Side-chain swaps in a nanobody designed against a DUF3617 family protein

The target is a DUF3617 family protein from Sphingomonadales: MAAAVAGTLLLAPAAAQSPSMAMLGTLQTGQWDIRYREGSAATRLCVRTGREFIQLKHGGAGACSRFVVEDAPGMVTVQYTCRGNGYGRTSIRRETPALVQIESQGIADGQPFALTAEARRTGACR

The starting binder is a nanobody, numbered sequentially along its chain: QVQLVETGGGLVQPGGSLRLSCAASGFNFSDSLMGWARQVPGKGLEWVSYILDGGLIYYQDSVKGRFTISRDNAKSTVYLQMNSLKPEDTAVYYCATLYFLRGGGGAKLSWGQGTQVTVSS

A model of the two together, with the target as the first chain:
């Protein structure tokens, strides 16, 4: 009797306990090349969790909070706010575990920004 | 065709209020960054306020607490409520949008024609 009740509770809470942004965890770790459609110089990024793609404009700002807007198997959309330096909203669409399309827009240093990027895994991080 | 049409400018005394409106068309308004910039006489263009859905709002320091940006996605309209106006707020105010092109073609910044705001005794 206790096992049936525990199983029911585990099933329902398990759906609510799914890792946030699970799709990002399906991306291959390693070095990724990032190419921007707006013509900015390509950059490289060492990817460990996939969350490194969220703040391409703001970088690894430590004072940013995040709110997940969409969390689907092929697409993640995250809003983030960096105290004193604006905000962004980033959509990451997975084409393969080694290839994503990124759209990000917001405010950095008091200026509006928008970027469209293709990121592709190219090897191991150095 | 992207169109942004500003209204609501005019002459007002210091301490007064104005509400600017910007009617938008020709792009996916709900997914787009909307904002206001101003051209102050003798200065360059400066950003005033921006809004993105999900409560993401920015104000330049000189207008915080006095100006309020909002949007109505059903009407494709962005607003700027300007209270406690000062002579330094005198400018041409432009609506702006930063939106993504269809088919992954990148992003574009588009402007309206501007509306004059004059704060004078």
């Amino acid at each position: 009797m206790a096992a049936a009740v525990a199983g029911t509770l585990l099933l329902a809470p398990a759906a609510a306990q799914s890792p946030s942004m699970a799709m990002l965890g399906t991306l291959q770790t390693g070095q990724w090349d990032i190419r921007y459609r707006e013509g900015s110089a390509a950059t490289r990024l060492c990817v460990r969790t996939g969350r490194e793609f969220i703040q391409l404009k703001h970088g690894g700002a430590g004072a940013c909070s995040r709110f997940v807007v969409e969390d689907a198997p092929g697409m993640v959309t995250v809003q983030y706010t960096c105290r004193g330096n604006g905000y962004g909203r980033t959509s990451i669409r997975r084409e393969t575990p080694a290839l994503v399309q990124i759209e990000s827009q917001g405010i950095a240093d008091g200026q509006p920004f928008a970027l469209t990027a293709e990121a592709r895994r190219t090897g191991a991080c150095r | 065709q992207v169109q942004l049409v500003e209204t609501g400018g005019g002459l007002v005394q210091p301490g007064g209020s104005l509400r600017l409106s910007c009617a938008a068309s020709g792009f996916n308004f709900s997914d787009s960054l909307m904002g206001w910039a101003r051209q102050v006489p003798g200065k360059g263009l400066e950003w005033v306020s921006y809004i993105l859905d999900g409560g993401l709002i920015y104000y330049q320091d000189s207008v915080k607490g006095r100006f309020t940006i909002s949007r109505d996605n059903a009407k494709s309209t962005v607003y700027l409520q300007m209270n406690s106006l000062k002579p330094e707020d005198t400018a041409v105010y432009y609506c702006a949008t930063l939106y993504f092109l269809r088919g992954g073609g990148g992003a574009k910044l588009s402007w309206g024609q501007g509306t004059q705001v004059t704060v004078s005794s």

Nothing here is measured by experiment; structures and binding effects alike are computational predictions.

Can you tell whether the binder swaps Asp53→Gln and Leu56→Tyr improve or worsen binding? They are predicted to worsen it. In CDR2, Gln53 gains a hydrogen bond and packing with target Arg89, which Asp53 only grazes. Tyr56 still lies against target Tyr87 and reaches Ile107, but gives up leucine's contact with Gln79 and its backbone hydrogen bond to Tyr87. Binder Asp31 and Leu52 also lose hold of Arg89, so the losses may outweigh the gains. The starting design remains the parent sequence, the best so far, on which the next variant is built.

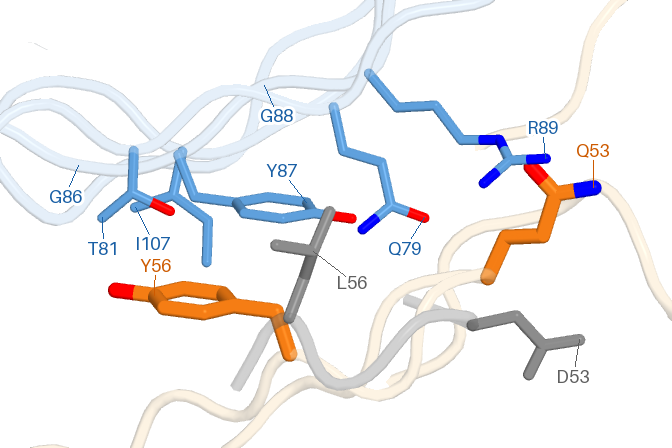
Leu56→Tyr and Asp53→Gln, with old side chains in gray, new ones in orange, and target residues including Gln79, Tyr87 and Arg89 in blue. The close-ups each come from a single predicted structure, whose polar contacts are dashed; a bond that most other predictions lack is treated as absent in the text.

True or false: relative to the parent sequence, Asp31→Tyr with Ile57→Phe would favor binding? True, in the prediction. Asp31, in CDR1, offers target Arg89 only a backbone hydrogen bond. Tyrosine keeps that bond, rests against the arginine and adds hydrogen bonds to target Ser91 and Glu103. Position 57 in CDR2 hardly meets target Tyr87 with either side chain, so Tyr31 seems the likelier contributor, though this variant cannot separate the two. Both swaps are carried forward.

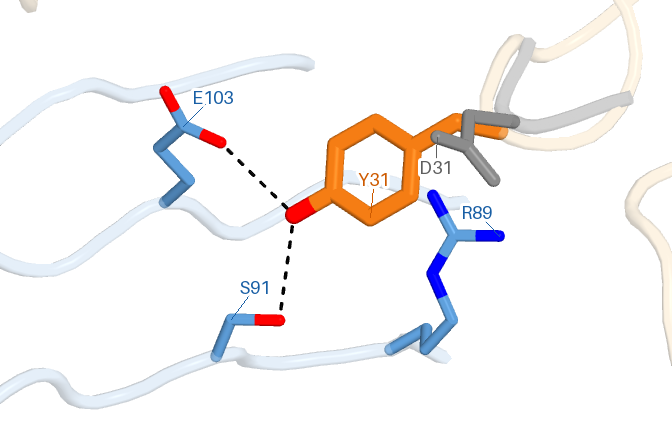
Asp31→Tyr beside target Arg89, Ser91 and Glu103.

How would you classify the effect of Leu56→Arg on affinity: enhancing, neutral or detrimental? Strongly detrimental, as computed. Leu56 sits against target Gln79 and Tyr87, whereas the arginine variant cannot be placed reliably on the target, leaving no new contacts to interpret. A long, charged side chain may be a poor substitute for compact nonpolar packing here. Leucine stays.

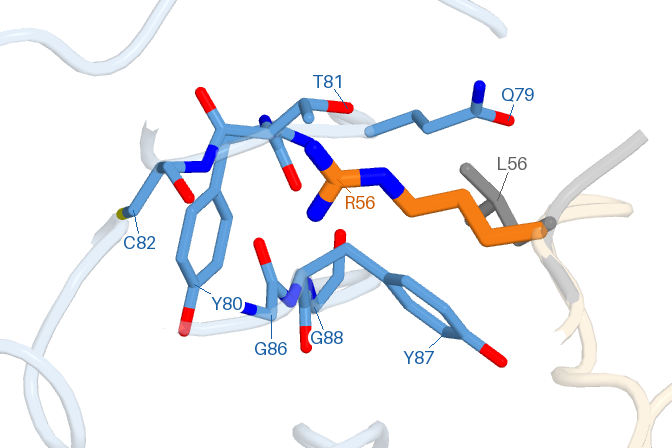
Leu56→Arg laid onto the parent sequence's pose, near target Gln79, Thr81 and Tyr87.

Does Leu56→Ser improve or worsen binding? It greatly worsens predicted binding, and again no trustworthy arrangement of the complex emerges. Serine is small and polar, and probably cannot cover the surface of target Gln79 and Tyr87 as leucine does. This suggests that size or charge alone does not explain the arginine result, and that losing leucine is itself costly. The swap is dropped.

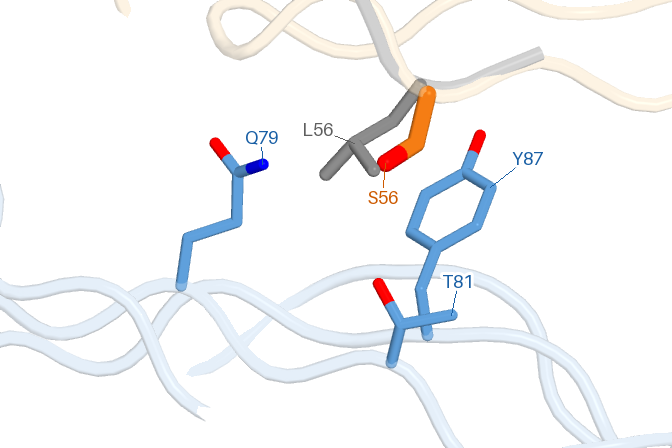
Leu56→Ser laid onto the parent sequence's pose, with target Gln79, Thr81 and Tyr87.

Is it true that Tyr31→His would favor binding? No; it is predicted to disfavor it. Histidine only brushes target Arg89 and Gln105, losing tyrosine's packing on Arg89 and the hydrogen bonds to Arg89, Ser91 and Glu103. A ring alone is apparently not enough, and tyrosine's longer reach and hydroxyl probably let it span these target strands. The parent sequence keeps Tyr31.

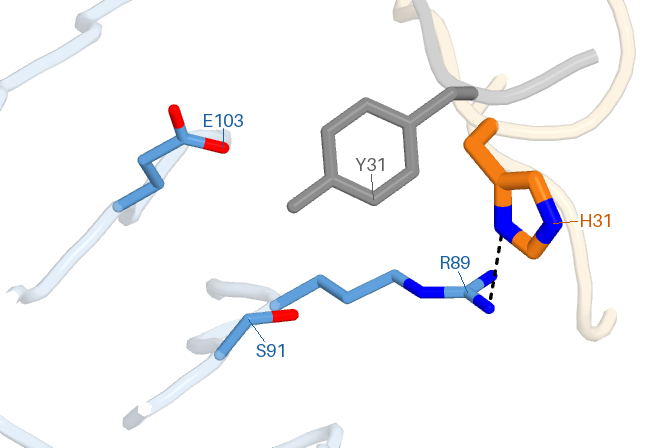
Tyr31→His with target Arg89, Ser91 and Glu103.

Are Tyr58→His and Leu98→Tyr together enhancing, neutral or detrimental? About neutral for modelled affinity. In CDR3, Tyr98 reproduces leucine's packing on target Pro112, Phe113 and Ala114 and its backbone hydrogen bond to Gln105. In CDR2, His58 keeps target Ile107 but lets go of Gly110, while binder Ala107 picks up contact with Ala114. The interface is largely preserved, and neither swap is adopted.

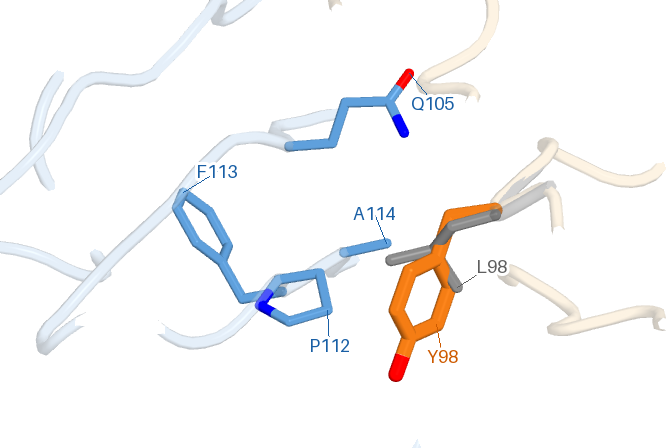
Leu98→Tyr among target Gln105, Pro112, Phe113 and Ala114.

Can you tell whether Gly105→Glu in the binder improves or worsens binding? Neither; the prediction looks neutral. This CDR3 position only skims target Arg37, before and after. Glutamate could in principle pair with arginine, but no salt bridge appears, so a nearby opposite charge is no guarantee of a gain. Glycine stays.

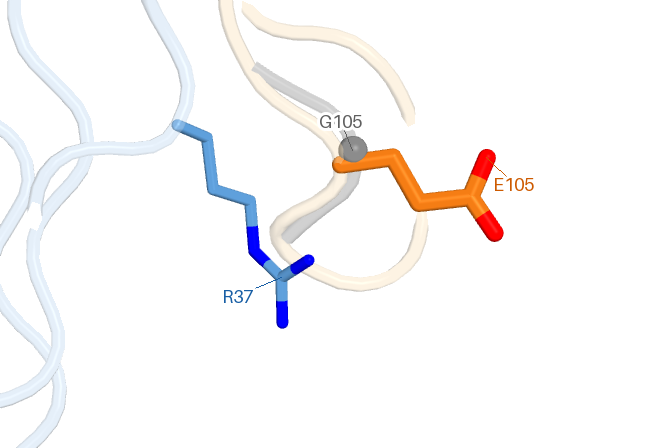
Gly105→Glu near target Arg37.

True or false: Ser32→Ile with Leu98→Phe would favor binding? False; the pair is expected to disfavor it. Position 32 in CDR1 stays at the fringe of target Gln105. Phe98 keeps target Pro112 and Ala114 but loses Phe113 and the backbone hydrogen bond to Gln105. Binder Tyr31 also loses its bonds to target Ser91 and Glu103, and new contacts from binder Leu33 and Asp53 apparently do not compensate. Neither swap can be blamed alone, and both are discarded.

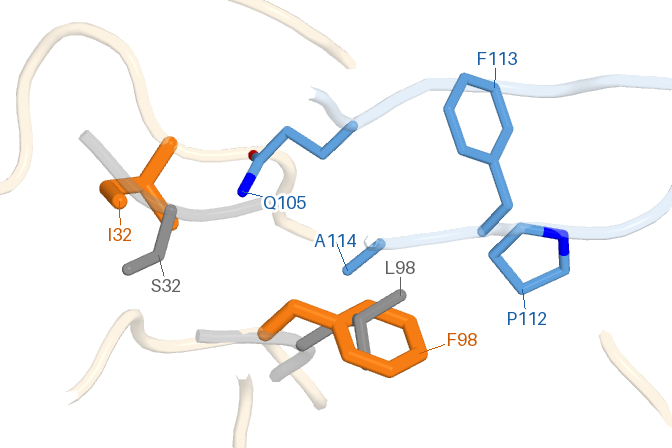
Leu98→Phe and Ser32→Ile with target Gln105, Pro112, Phe113 and Ala114.

Would you call Tyr31→Asp with Asp53→Phe enhancing, neutral or detrimental? Detrimental to predicted affinity, by a large margin. Asp31 forms a salt bridge with target Arg89 but lacks tyrosine's packing there and its bonds to Ser91 and Glu103. Phe53 now leans on Arg89, while binder Leu52 loses target Arg89 and Gln105, and binder Gly54 loses its backbone bond to Gln79. The new contacts may come at the expense of a broader network. The parent sequence is unchanged.

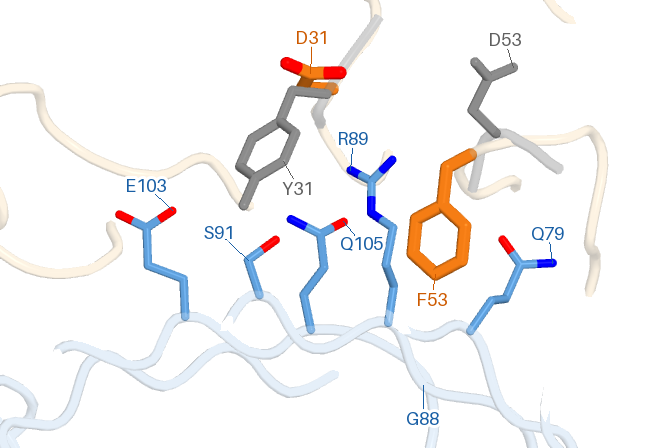
Tyr31→Asp and Asp53→Phe with target Gln79, Arg89, Ser91, Glu103 and Gln105.

Does Tyr31→Asp with Leu33→Gln improve or worsen binding? Neither; computed binding is about the same. Tyrosine's side-chain contacts vanish again, as do backbone hydrogen bonds from binder Leu56 and Leu98. But where Leu33 in CDR1 rests only on target Gly106, Gln33 packs against target Tyr87, Gly106 and Ile107 and makes hydrogen bonds with Tyr87, Gln105 and the Gly106 backbone. That network plausibly offsets the losses. Neither swap is kept.

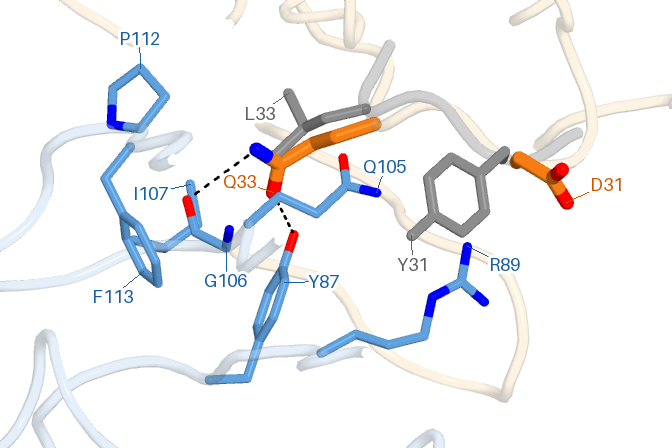
Leu33→Gln and Tyr31→Asp with target Tyr87, Arg89, Gln105, Gly106 and Ile107.

True or false: relative to the parent sequence, Tyr50→Leu would favor binding? True, as modelled. At this CDR2 position, both side chains contact Ile107 and Pro112 in a target loop. With leucine there, binder Leu33 also settles against those two residues, although binder Gly54 loses its bond to target Gln79. The smaller side chain may allow a closer fit around this nonpolar patch. Leu50 joins the parent sequence.

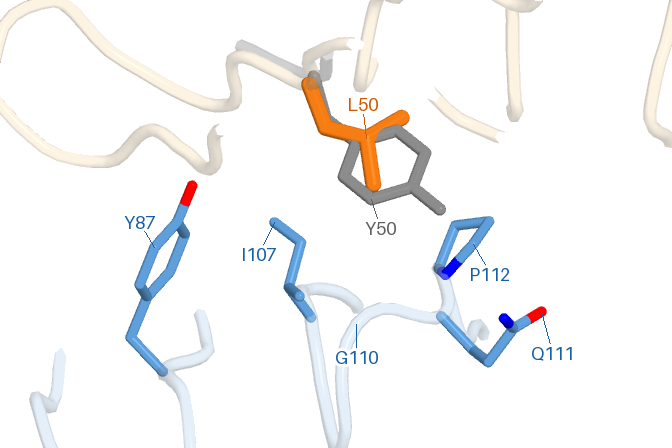
Tyr50→Leu near target Tyr87, Ile107 and Pro112.

Is Phe100→Tyr enhancing, neutral or detrimental? Detrimental to predicted affinity. Phe100, in CDR3, lies across target Glu103, Ser104, Gln105 and Ala114. Tyrosine adds hydrogen bonds to the backbones of target Ser104 and Leu115 and contacts Leu115, but loses the packing on Ser104 and Ala114. Accommodating the hydroxyl may shift the ring from a better seat, at a cost the new bonds do not repay. Phe100 stays.

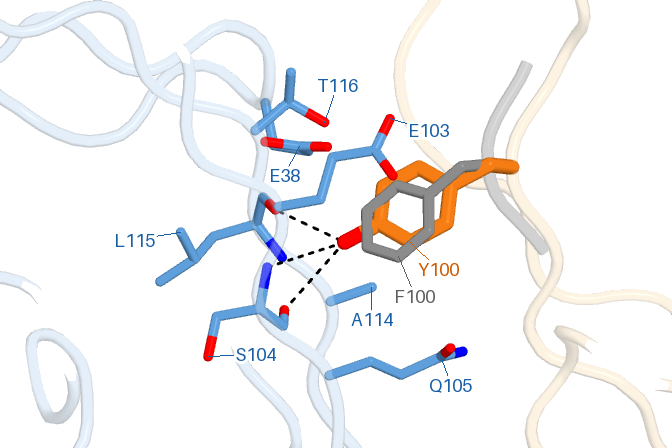
Phe100→Tyr among target Glu103, Ser104, Gln105, Ala114 and Leu115.

Do Asp53→Glu and Leu98→Val improve or worsen binding? They worsen it in the prediction. In the current parent sequence, Asp53 forms a salt bridge with target Arg89, which the longer glutamate loses despite having the same charge. Val98 keeps the backbone bond to target Gln105 but seems too short to reach Pro112, Phe113 and Ala114. Either loss could matter, and neither swap is retained.

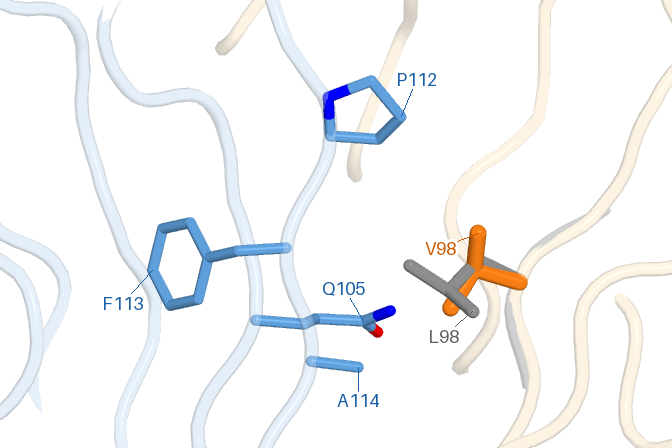
Leu98→Val beside target Gln105, Pro112, Phe113 and Ala114.

Is it true that Leu50→Asn with Tyr58→Asn would favor binding? Yes, according to the prediction. Both asparagines keep contact with target Ile107, but position 50 gives up Pro112 and position 58 gives up Gly110. Binder Leu33 loses target Gly106 and Ile107, while binder Gly54 regains its backbone bond to Gln79. These changes, mostly losses, do not readily explain the improvement. Both swaps are carried forward.

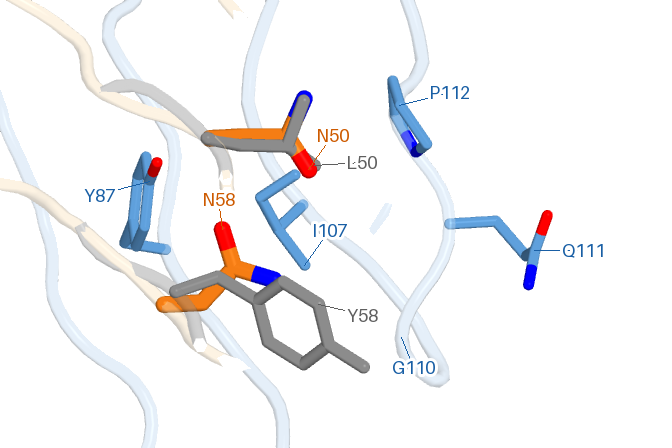
Leu50→Asn and Tyr58→Asn near target Ile107, Gly110 and Pro112.

How would you classify the binder swaps Leu56→Tyr and Gly106→Ala: enhancing, neutral or detrimental? Detrimental to computed affinity. Tyr56 keeps leucine's contacts with target Gln79 and Tyr87 and adds a backbone bond to Tyr87. Ala106, in CDR3, presses against target Arg37 and Glu38, which glycine scarcely reaches. Binder Gly54 loses its bond to Gln79, but contacts otherwise grow, leaving the result unexplained. Both swaps are dropped.

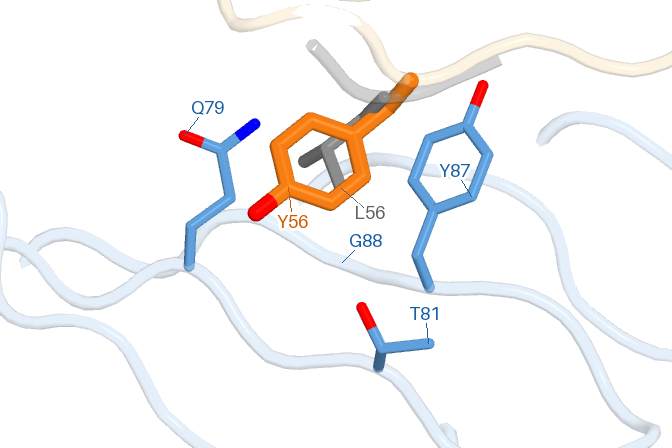
Leu56→Tyr with target Gln79, Thr81, Tyr87 and Gly88.

The best design overall carries Asp31→Tyr, Tyr50→Asn, Ile57→Phe and Tyr58→Asn. Its interface is modelled with confidence, and it is predicted to bind far better than the start. Its sequence is: QVQLVETGGGLVQPGGSLRLSCAASGFNFSYSLMGWARQVPGKGLEWVSNILDGGLFNYQDSVKGRFTISRDNAKSTVYLQMNSLKPEDTAVYYCATLYFLRGGGGAKLSWGQGTQVTVSS

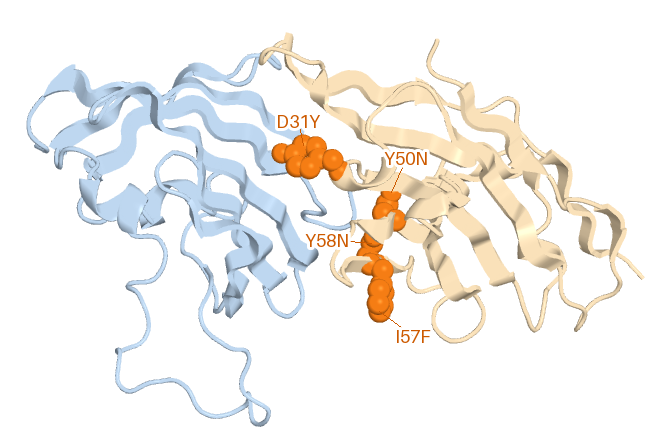
The whole final complex, with the target in pale blue, the binder in pale orange and side chains that differ from the start as orange spheres.

So what does this target want from a binder? The predictions favor tyrosine at binder position 31, lying on target Arg89 and bonding to Ser91 and Glu103, although Asp31 paired with Gln33 does about as well. They favor leucine at 56 against target Gln79 and Tyr87, and phenylalanine at 100 across target Glu103 to Gln105 and Ala114. Position 98 appears to need a side chain covering target Pro112, Phe113 and Ala114, as leucine and tyrosine do. Beside target Ile107, smaller residues can outdo the original tyrosines: leucine at 50 helps, and asparagines at 50 and 58 together help further. Binder Trp47 and Leu52 supply more packing, and Gly54, Gly104 and Ala107 supply backbone hydrogen bonds, though no swap tests them.

The predictions argue most strongly against arginine or serine at 56, and also against histidine at 31 and tyrosine at 100. Tyrosine at 56, phenylalanine or valine at 98, and replacements for Asp53 fare poorly too, but only in paired swaps, so those warnings are less certain. Across this surface, an added hydrogen bond or salt bridge often fails to improve predicted binding when existing packing is lost along with it.